Mutating an antibody Fv against a helix-turn-helix regulator

The target is a helix-turn-helix transcriptional regulator from Cyanophyceae: MPMRNRINELIQTLGVSAYRFAEQTGITKNTVYLLKNNPSQFPSSEVFDRIISVYKVTPNDIVEWYPEGGDQGATDR

The starting Fv, numbered sequentially along its heavy (H:) and light (L:) chains, is: VH: QVQLVESGGGLVKPGGSLRLSCAASGFTFSSYDMSWVRQAPGKGLEWVGRIENKADNSTTDYAAPVKGRFTFSRDDSKNTLYLQMSSLKTEDTALYYCTTDSNGRDNPYAYFEYWGQGTLVTVSS VL: DIQMTQSPSSLSASVGDRVTITCRASQSISKDLNWYQQKPGKAPKFLIYAANKLAGGVPSRFRGSGSGTDFTLTISSLQPEDFATYYCQQDYRGPETFGQGTKVEIK

Modelled complex:
Amino acid sequence: MPMRNRINELIQTLGVSAYRFAEQTGITKNTVYLLKNNPSQFPSSEVFDRIISVYKVTPNDIVEWYPEGGDQGATDR
Amino acid sequence: QVQLVESGGGLVKPGGSLRLSCAASGFTFSSYDMSWVRQAPGKGLEWVGRIENKADNSTTDYAAPVKGRFTFSRDDSKNTLYLQMSSLKTEDTALYYCTTDSNGRDNPYAYFEYWGQGTLVTVSS
Amino acid sequence: DIQMTQSPSSLSASVGDRVTITCRASQSISKDLNWYQQKPGKAPKFLIYAANKLAGGVPSRFRGSGSGTDFTLTISSLQPEDFATYYCQQDYRGPETFGQGTKVEIK
Repeated sequence: MPMRNRINELIQTLGVSAYRFAEQTGITKNTVYLLKNNPSQFPSSEVFDRIISVYKVTPNDIVEWYPEGGDQGATDR
Repeated sequence: QVQLVESGGGLVKPGGSLRLSCAASGFTFSSYDMSWVRQAPGKGLEWVGRIENKADNSTTDYAAPVKGRFTFSRDDSKNTLYLQMSSLKTEDTALYYCTTDSNGRDNPYAYFEYWGQGTLVTVSS
Repeated sequence: DIQMTQSPSSLSASVGDRVTITCRASQSISKDLNWYQQKPGKAPKFLIYAANKLAGGVPSRFRGSGSGTDFTLTISSLQPEDFATYYCQQDYRGPETFGQGTKVEIK
């Protein structure tokens, strides 16, 4: 059941740079770029916690089920 | 061959303004984040700020000493990066480099891969 | 902000010497450290990323190592073209910060 991350879309909706997103969440810059540029990578629970704590978003803002041509289950990061 | 050429440097009094340009060629400019890095005479390197690529809405980040005084922009149709400087101070005196900030599309690592030769800004009474 | 402290600030060495430069971060930066080489009157040249990965075209005598807070750049056998100033730079968190530089001079 394919899942994909929505980090790129989230960053754009928030109107922040990827660098500011990393700074505000405390997620490393390399992890933010990995997730932003690779939707098949699944965020770790720590990444969820950091994002939700800062922006008051829901898990649905961070990942989605992608039934049409989606990736296989993502590797946890 | 990647090439970055800065221009627009010069001598200016404190409180003055200058606009720097960086002409880019040899790569898909709109796909790259770009940074400015400066080097005061005889000193080390200092990051000035970043402007993200077109797909990331050209969002900007500035180092604290220049925030509110410097504004980055880019014209992807002309492959040109701009730095508008205002309220210049003597401590802004430096050689200003434009650099590619690595894009992370297939590579999550960030680094300043390509550099111009710099343009000198001197802020002096 | 993350401060990067290089040591030594300068050193003198002969062709063929093994040279080691250190860089210390004020907090853990994982392996998110880059190295640059700058010769007088020239722009910096990208040398190493991710602490230990060589940029394209960089000779194998250059080696980066470390993680966390302590990093080293080693030149296993110094060549005449290696006399330059070397800078470390962290890309872990904004603002990007550089070390003060280490000047490698001819003895």

All structures and binding effects here are inferred by computation rather than measured.

1. The H:G104Q mutant is predicted to bind about as tightly as the starting Fv. Neither glycine nor glutamine at this CDR-H3 position yields a reliable model of the complex, so there are no contacts to compare. The starting Fv remains the parent sequence, the best design so far.

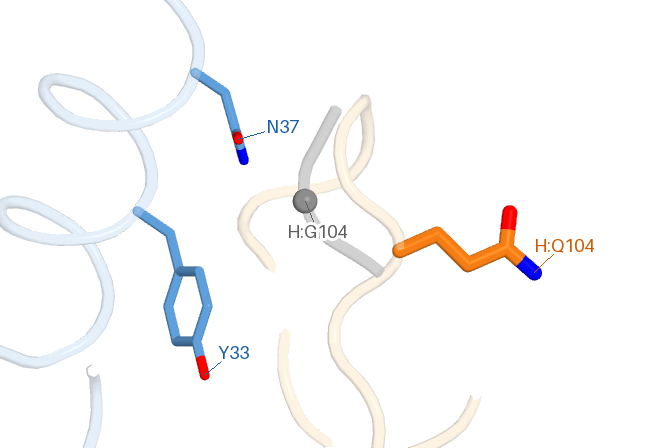
H:G104Q with target Y33 and N37, showing the old side chain in gray, the new one in orange and target residues in blue. Dashes in these pictures mark polar contacts in a single prediction; the text counts only contacts that most of the models share.

2. L:D32W, in CDR-L1, is modelled as affinity-reducing and is dropped. A small acid becomes a bulky aromatic, but the Fv's placement is uncertain with either, leaving the loss unexplained.

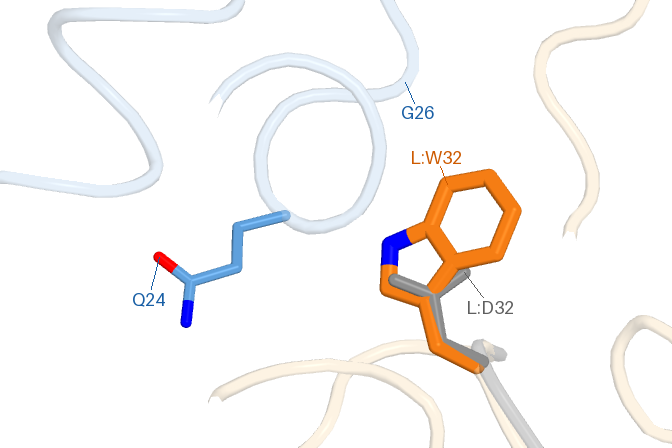
L:D32W with target Q24 and G26, the old binder overlaid on the new pose.

3. With H:P108G, predicted binding is greatly enhanced. The Fv now docks in a definite orientation, though the new CDR-H3 glycine only grazes target N30 and L34. The benefit is probably conformational, since glycine allows backbone angles that proline forbids. This mutant becomes the parent sequence.

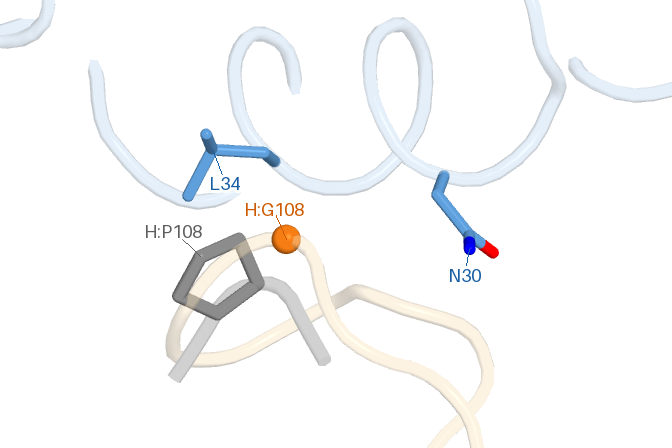
H:P108G with target N30 and L34, the old binder overlaid on the new pose.

4. Combining H:N107I, L:D32N and L:Y92T gives a far lower computed affinity, and the docking becomes uncertain. In the parent sequence, L:Y92 of CDR-L3 rests against target T28, while H:N107 and L:D32 merely brush target L34 and N30, respectively. Losing the aromatic packing is a plausible cause, but the three mutations cannot be separated. None is kept.

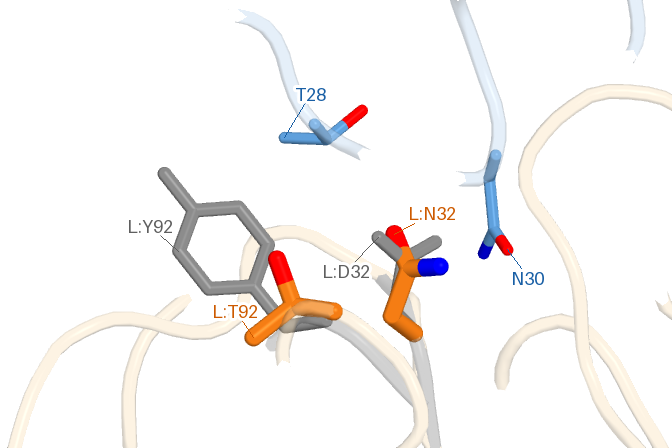
L:Y92T and L:D32N with target T28 and N30, the mutant overlaid on the earlier pose.

5. The mutant carrying H:E52V, H:G104W and L:D32T is predicted to bind far less tightly, and it is discarded. No dependable pose remains. Valine cannot make the hydrogen bond from H:E52, in CDR-H2, to target Y33, and tryptophan may crowd the spot where H:G104 skims target N30, Y33 and L34. L:D32 has little contact to lose, though any of the three could contribute.

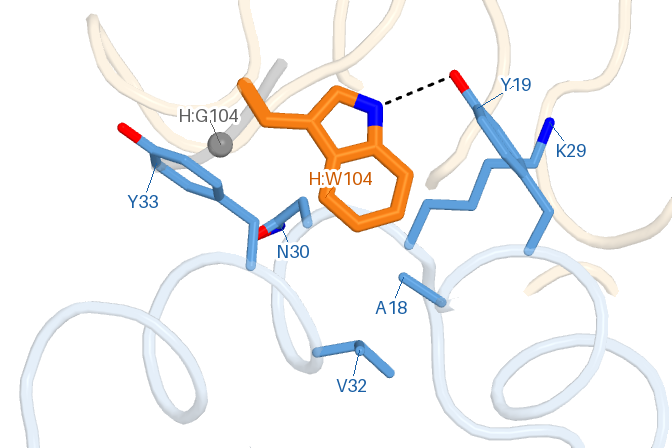
H:G104W with target A18, Y19, K29, N30, V32 and Y33.

6. H:N103H, in CDR-H3, is computed to be affinity-reducing. Histidine keeps the asparagine's packing against target Y33 but loses its hydrogen bond to target K29. The Fv also shifts, so that H:E52 and H:R105 stop packing against target Y33, while H:E52 picks up target S17 and the A18 backbone. The exchange apparently does not pay, and the parent sequence stands.

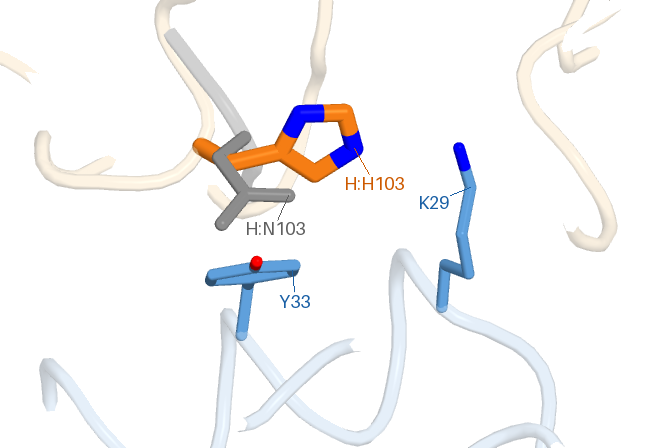
H:N103H with target K29 and Y33, the old binder overlaid on the new pose.

7. With L:R93I, predicted binding is sharply diminished, and the model cannot place the Fv with confidence. This CDR-L3 arginine has no persistent partner on the target in the parent sequence, so the contacts do not explain the loss. Arginine stays.

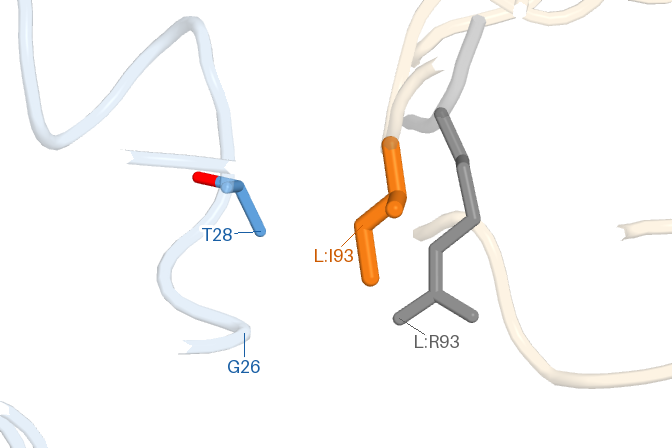
L:R93I with target G26 and T28.

8. For H:N103T, H:R105K and H:A110S together, all in CDR-H3, the modelled affinity is lower. Threonine keeps target Y33 but loses the hydrogen bond to K29. Lysine gives up the arginine's packing against target Y33 and N37 and its hydrogen bonds to N37 and N38, while position H:110 remains peripheral. As the Fv shifts, L:D91 also loses its hydrogen bonds to target N30. These losses may add up, and the mutant is set aside.

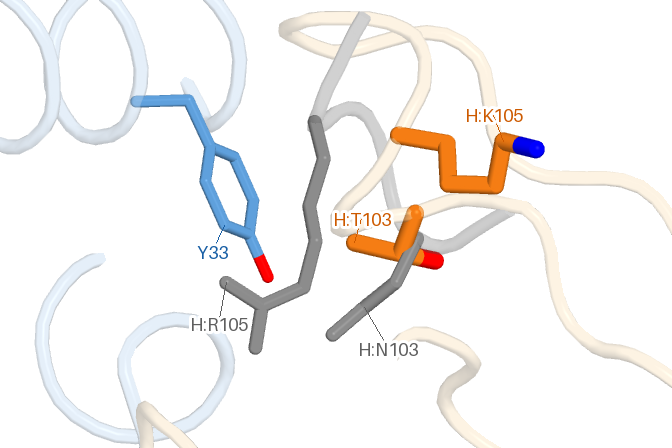
H:R105K and H:N103T with target Y33, the old binder overlaid on the new pose.

9. The L:D91I mutant is expected to bind far less tightly than the parent sequence and is dropped. This CDR-L3 aspartate hydrogen-bonds to target N30 through both side chain and backbone. Isoleucine has no polar group to offer, and its branched shape may fit poorly, which could explain why the docking becomes unreliable.

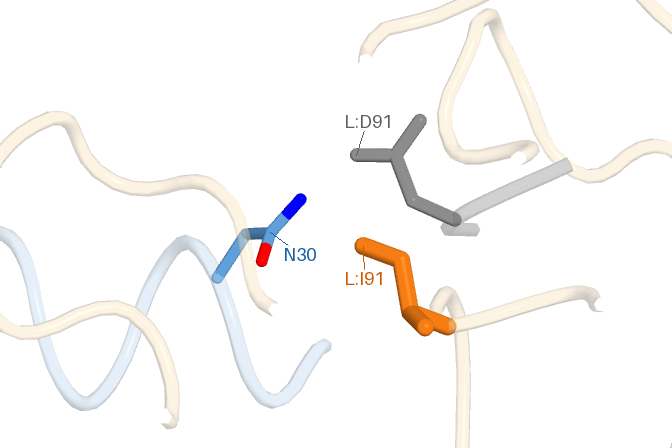
L:D91I with target N30.

10. Together, H:T59H, H:N103H and H:R105P are predicted to be affinity-enhancing. Where the CDR-H2 threonine only grazes target S17, H:H59 lies against the G15, V16 and S17 loop. H:H103 keeps target Y33 but loses K29. Proline gives up all the arginine's contacts, including a like-charge approach to target K36. The Fv shifts, bringing framework H:W47 onto target Y19 and moving H:E52 from target Y33 to S17 and the A18 backbone. Since H:N103H alone is unfavorable, the gain probably depends on one or both of its companions. All three enter the parent sequence.

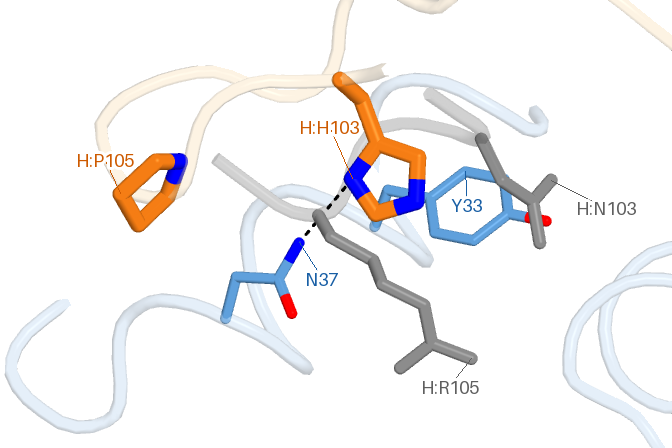
H:R105P and H:N103H with target Y33 and N37, the old binder overlaid on the new pose.

11. With H:D106G, computed binding is diminished. Aspartate and glycine both make only glancing contact with target L34 and N38, so the contacts offer no explanation. Another glycine may leave CDR-H3 too flexible. The aspartate is retained.

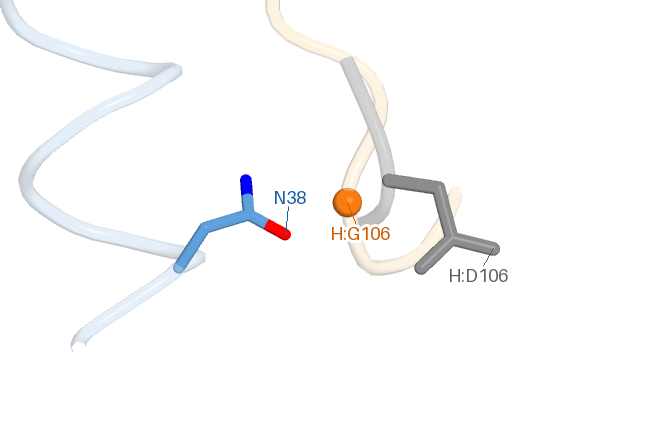
H:D106G with target N38.

12. The predicted affinity of L:E96Y is far lower than that of the parent sequence. This CDR-L3 glutamate packs against target K29 and forms a salt bridge with it, whereas the mutant has no well-defined pose. The likely reason is that tyrosine adds bulk and cannot balance the lysine's charge. Glutamate stays.

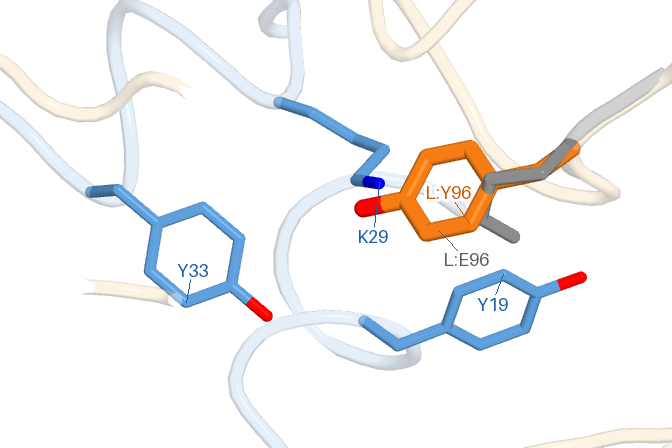
L:E96Y with target Y19, K29 and Y33, the mutant overlaid on the earlier pose.

13. The H:A55V mutant is modelled as binding less tightly and is not kept. The backbone of this CDR-H2 alanine hydrogen-bonds to target Q12, which valine scarcely reaches. Its branched side chain may disturb the loop geometry that the bond needs.

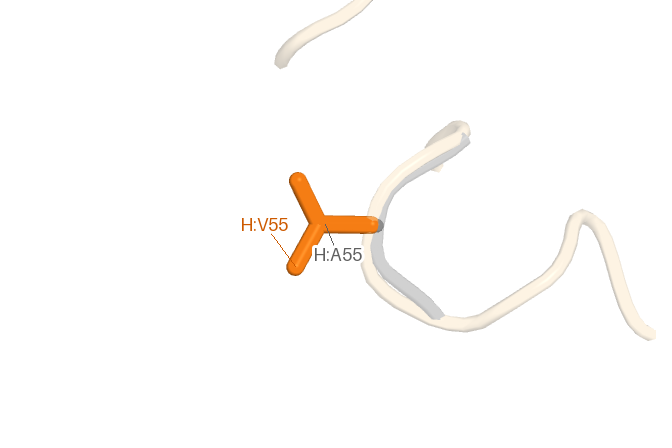
H:A55V, with no target residue close enough to be drawn.

14. H:G108H is affinity-reducing in the prediction. Histidine packs against target N30 and L34, which glycine only skims, but neighboring H:Y109 loses its own packing against N30. With proline also inferior, this position seems to need a small, flexible residue, and glycine remains.

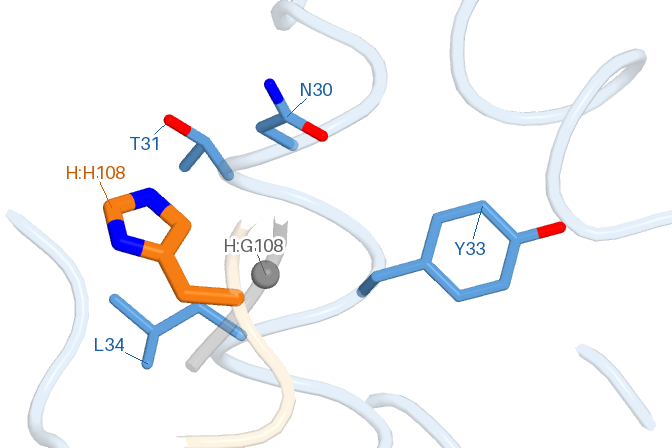
H:G108H with target N30, T31, Y33 and L34.

15. With L:P95M, modelled binding is greatly diminished, and no convincing pose survives. The proline's faint contact with target Y19 hardly accounts for that. More likely its ring shapes CDR-L3 and positions the adjacent L:E96. The parent sequence is unchanged.

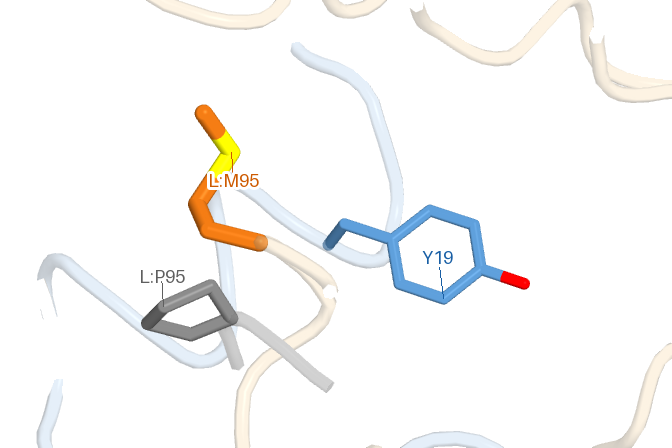
L:P95M with target Y19.

16. For L:D91W, the computed affinity is higher. In this parent sequence the aspartate no longer hydrogen-bonds to target N30 and only brushes it and K29. Tryptophan packs across target K29, N30 and Y33, while H:D106 gains packing against target L34 and a backbone hydrogen bond to N38. A broad, flat ring may suit this surface better than isoleucine does, although that mutation faced an earlier pose with hydrogen bonds to lose. The tryptophan is kept.

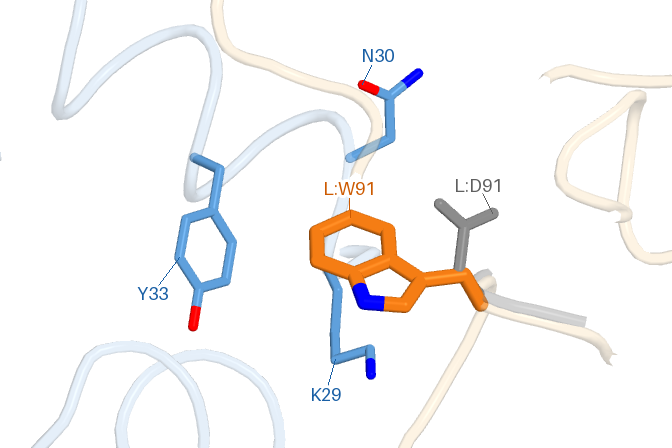
L:D91W with target K29, N30 and Y33.

The best design carries H:T59H, H:N103H, H:R105P, H:P108G and L:D91W. It has a confidently modelled interface and is predicted to bind far better than the starting Fv: VH: QVQLVESGGGLVKPGGSLRLSCAASGFTFSSYDMSWVRQAPGKGLEWVGRIENKADNSHTDYAAPVKGRFTFSRDDSKNTLYLQMSSLKTEDTALYYCTTDSHGPDNGYAYFEYWGQGTLVTVSS VL: DIQMTQSPSSLSASVGDRVTITCRASQSISKDLNWYQQKPGKAPKFLIYAANKLAGGVPSRFRGSGSGTDFTLTISSLQPEDFATYYCQQWYRGPETFGQGTKVEIK

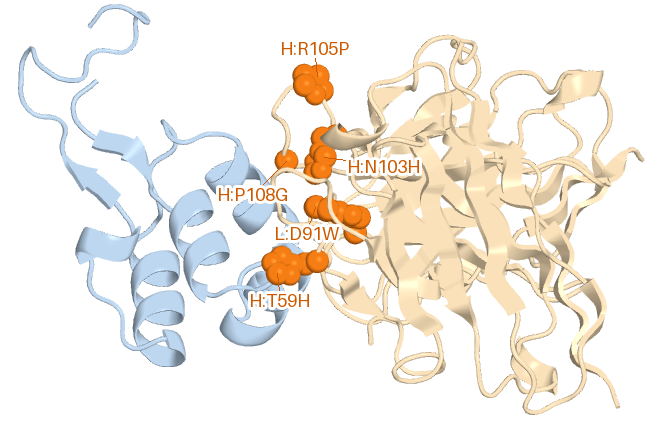
The final complex, with the target in pale blue, the binder in pale orange and side chains that differ from the start as orange spheres.

Against this target, the predictions favor aromatic packing around the helix bearing K29, N30 and Y33, supplied by L:W91, H:H103 and H:Y109, with L:Y92 on neighboring target T28. They also favor an acid at L:96 to pair with target K29. At a second patch, H:H59 covers the target's G15 to S17 loop, H:E52 hydrogen-bonds to its A18 backbone, and H:W47 and H:D61 meet its Y19. H:D56 adds a salt bridge to target K36. Several of these contacts are never tested individually, so their importance is inferred from the model.

Loop shape appears to matter as much as direct contact. The predictions favor glycine at H:108, proline at L:95, alanine at H:55 and aspartate at H:106. They also favor keeping L:R93, which hydrogen-bonds to the target G26 backbone in the final model. They argue against a rigid or bulky residue at H:108, against trading CDR-L3 charges for isoleucine or giving up the salt bridge to target K29, and against assuming that a residue with little contact is free to change.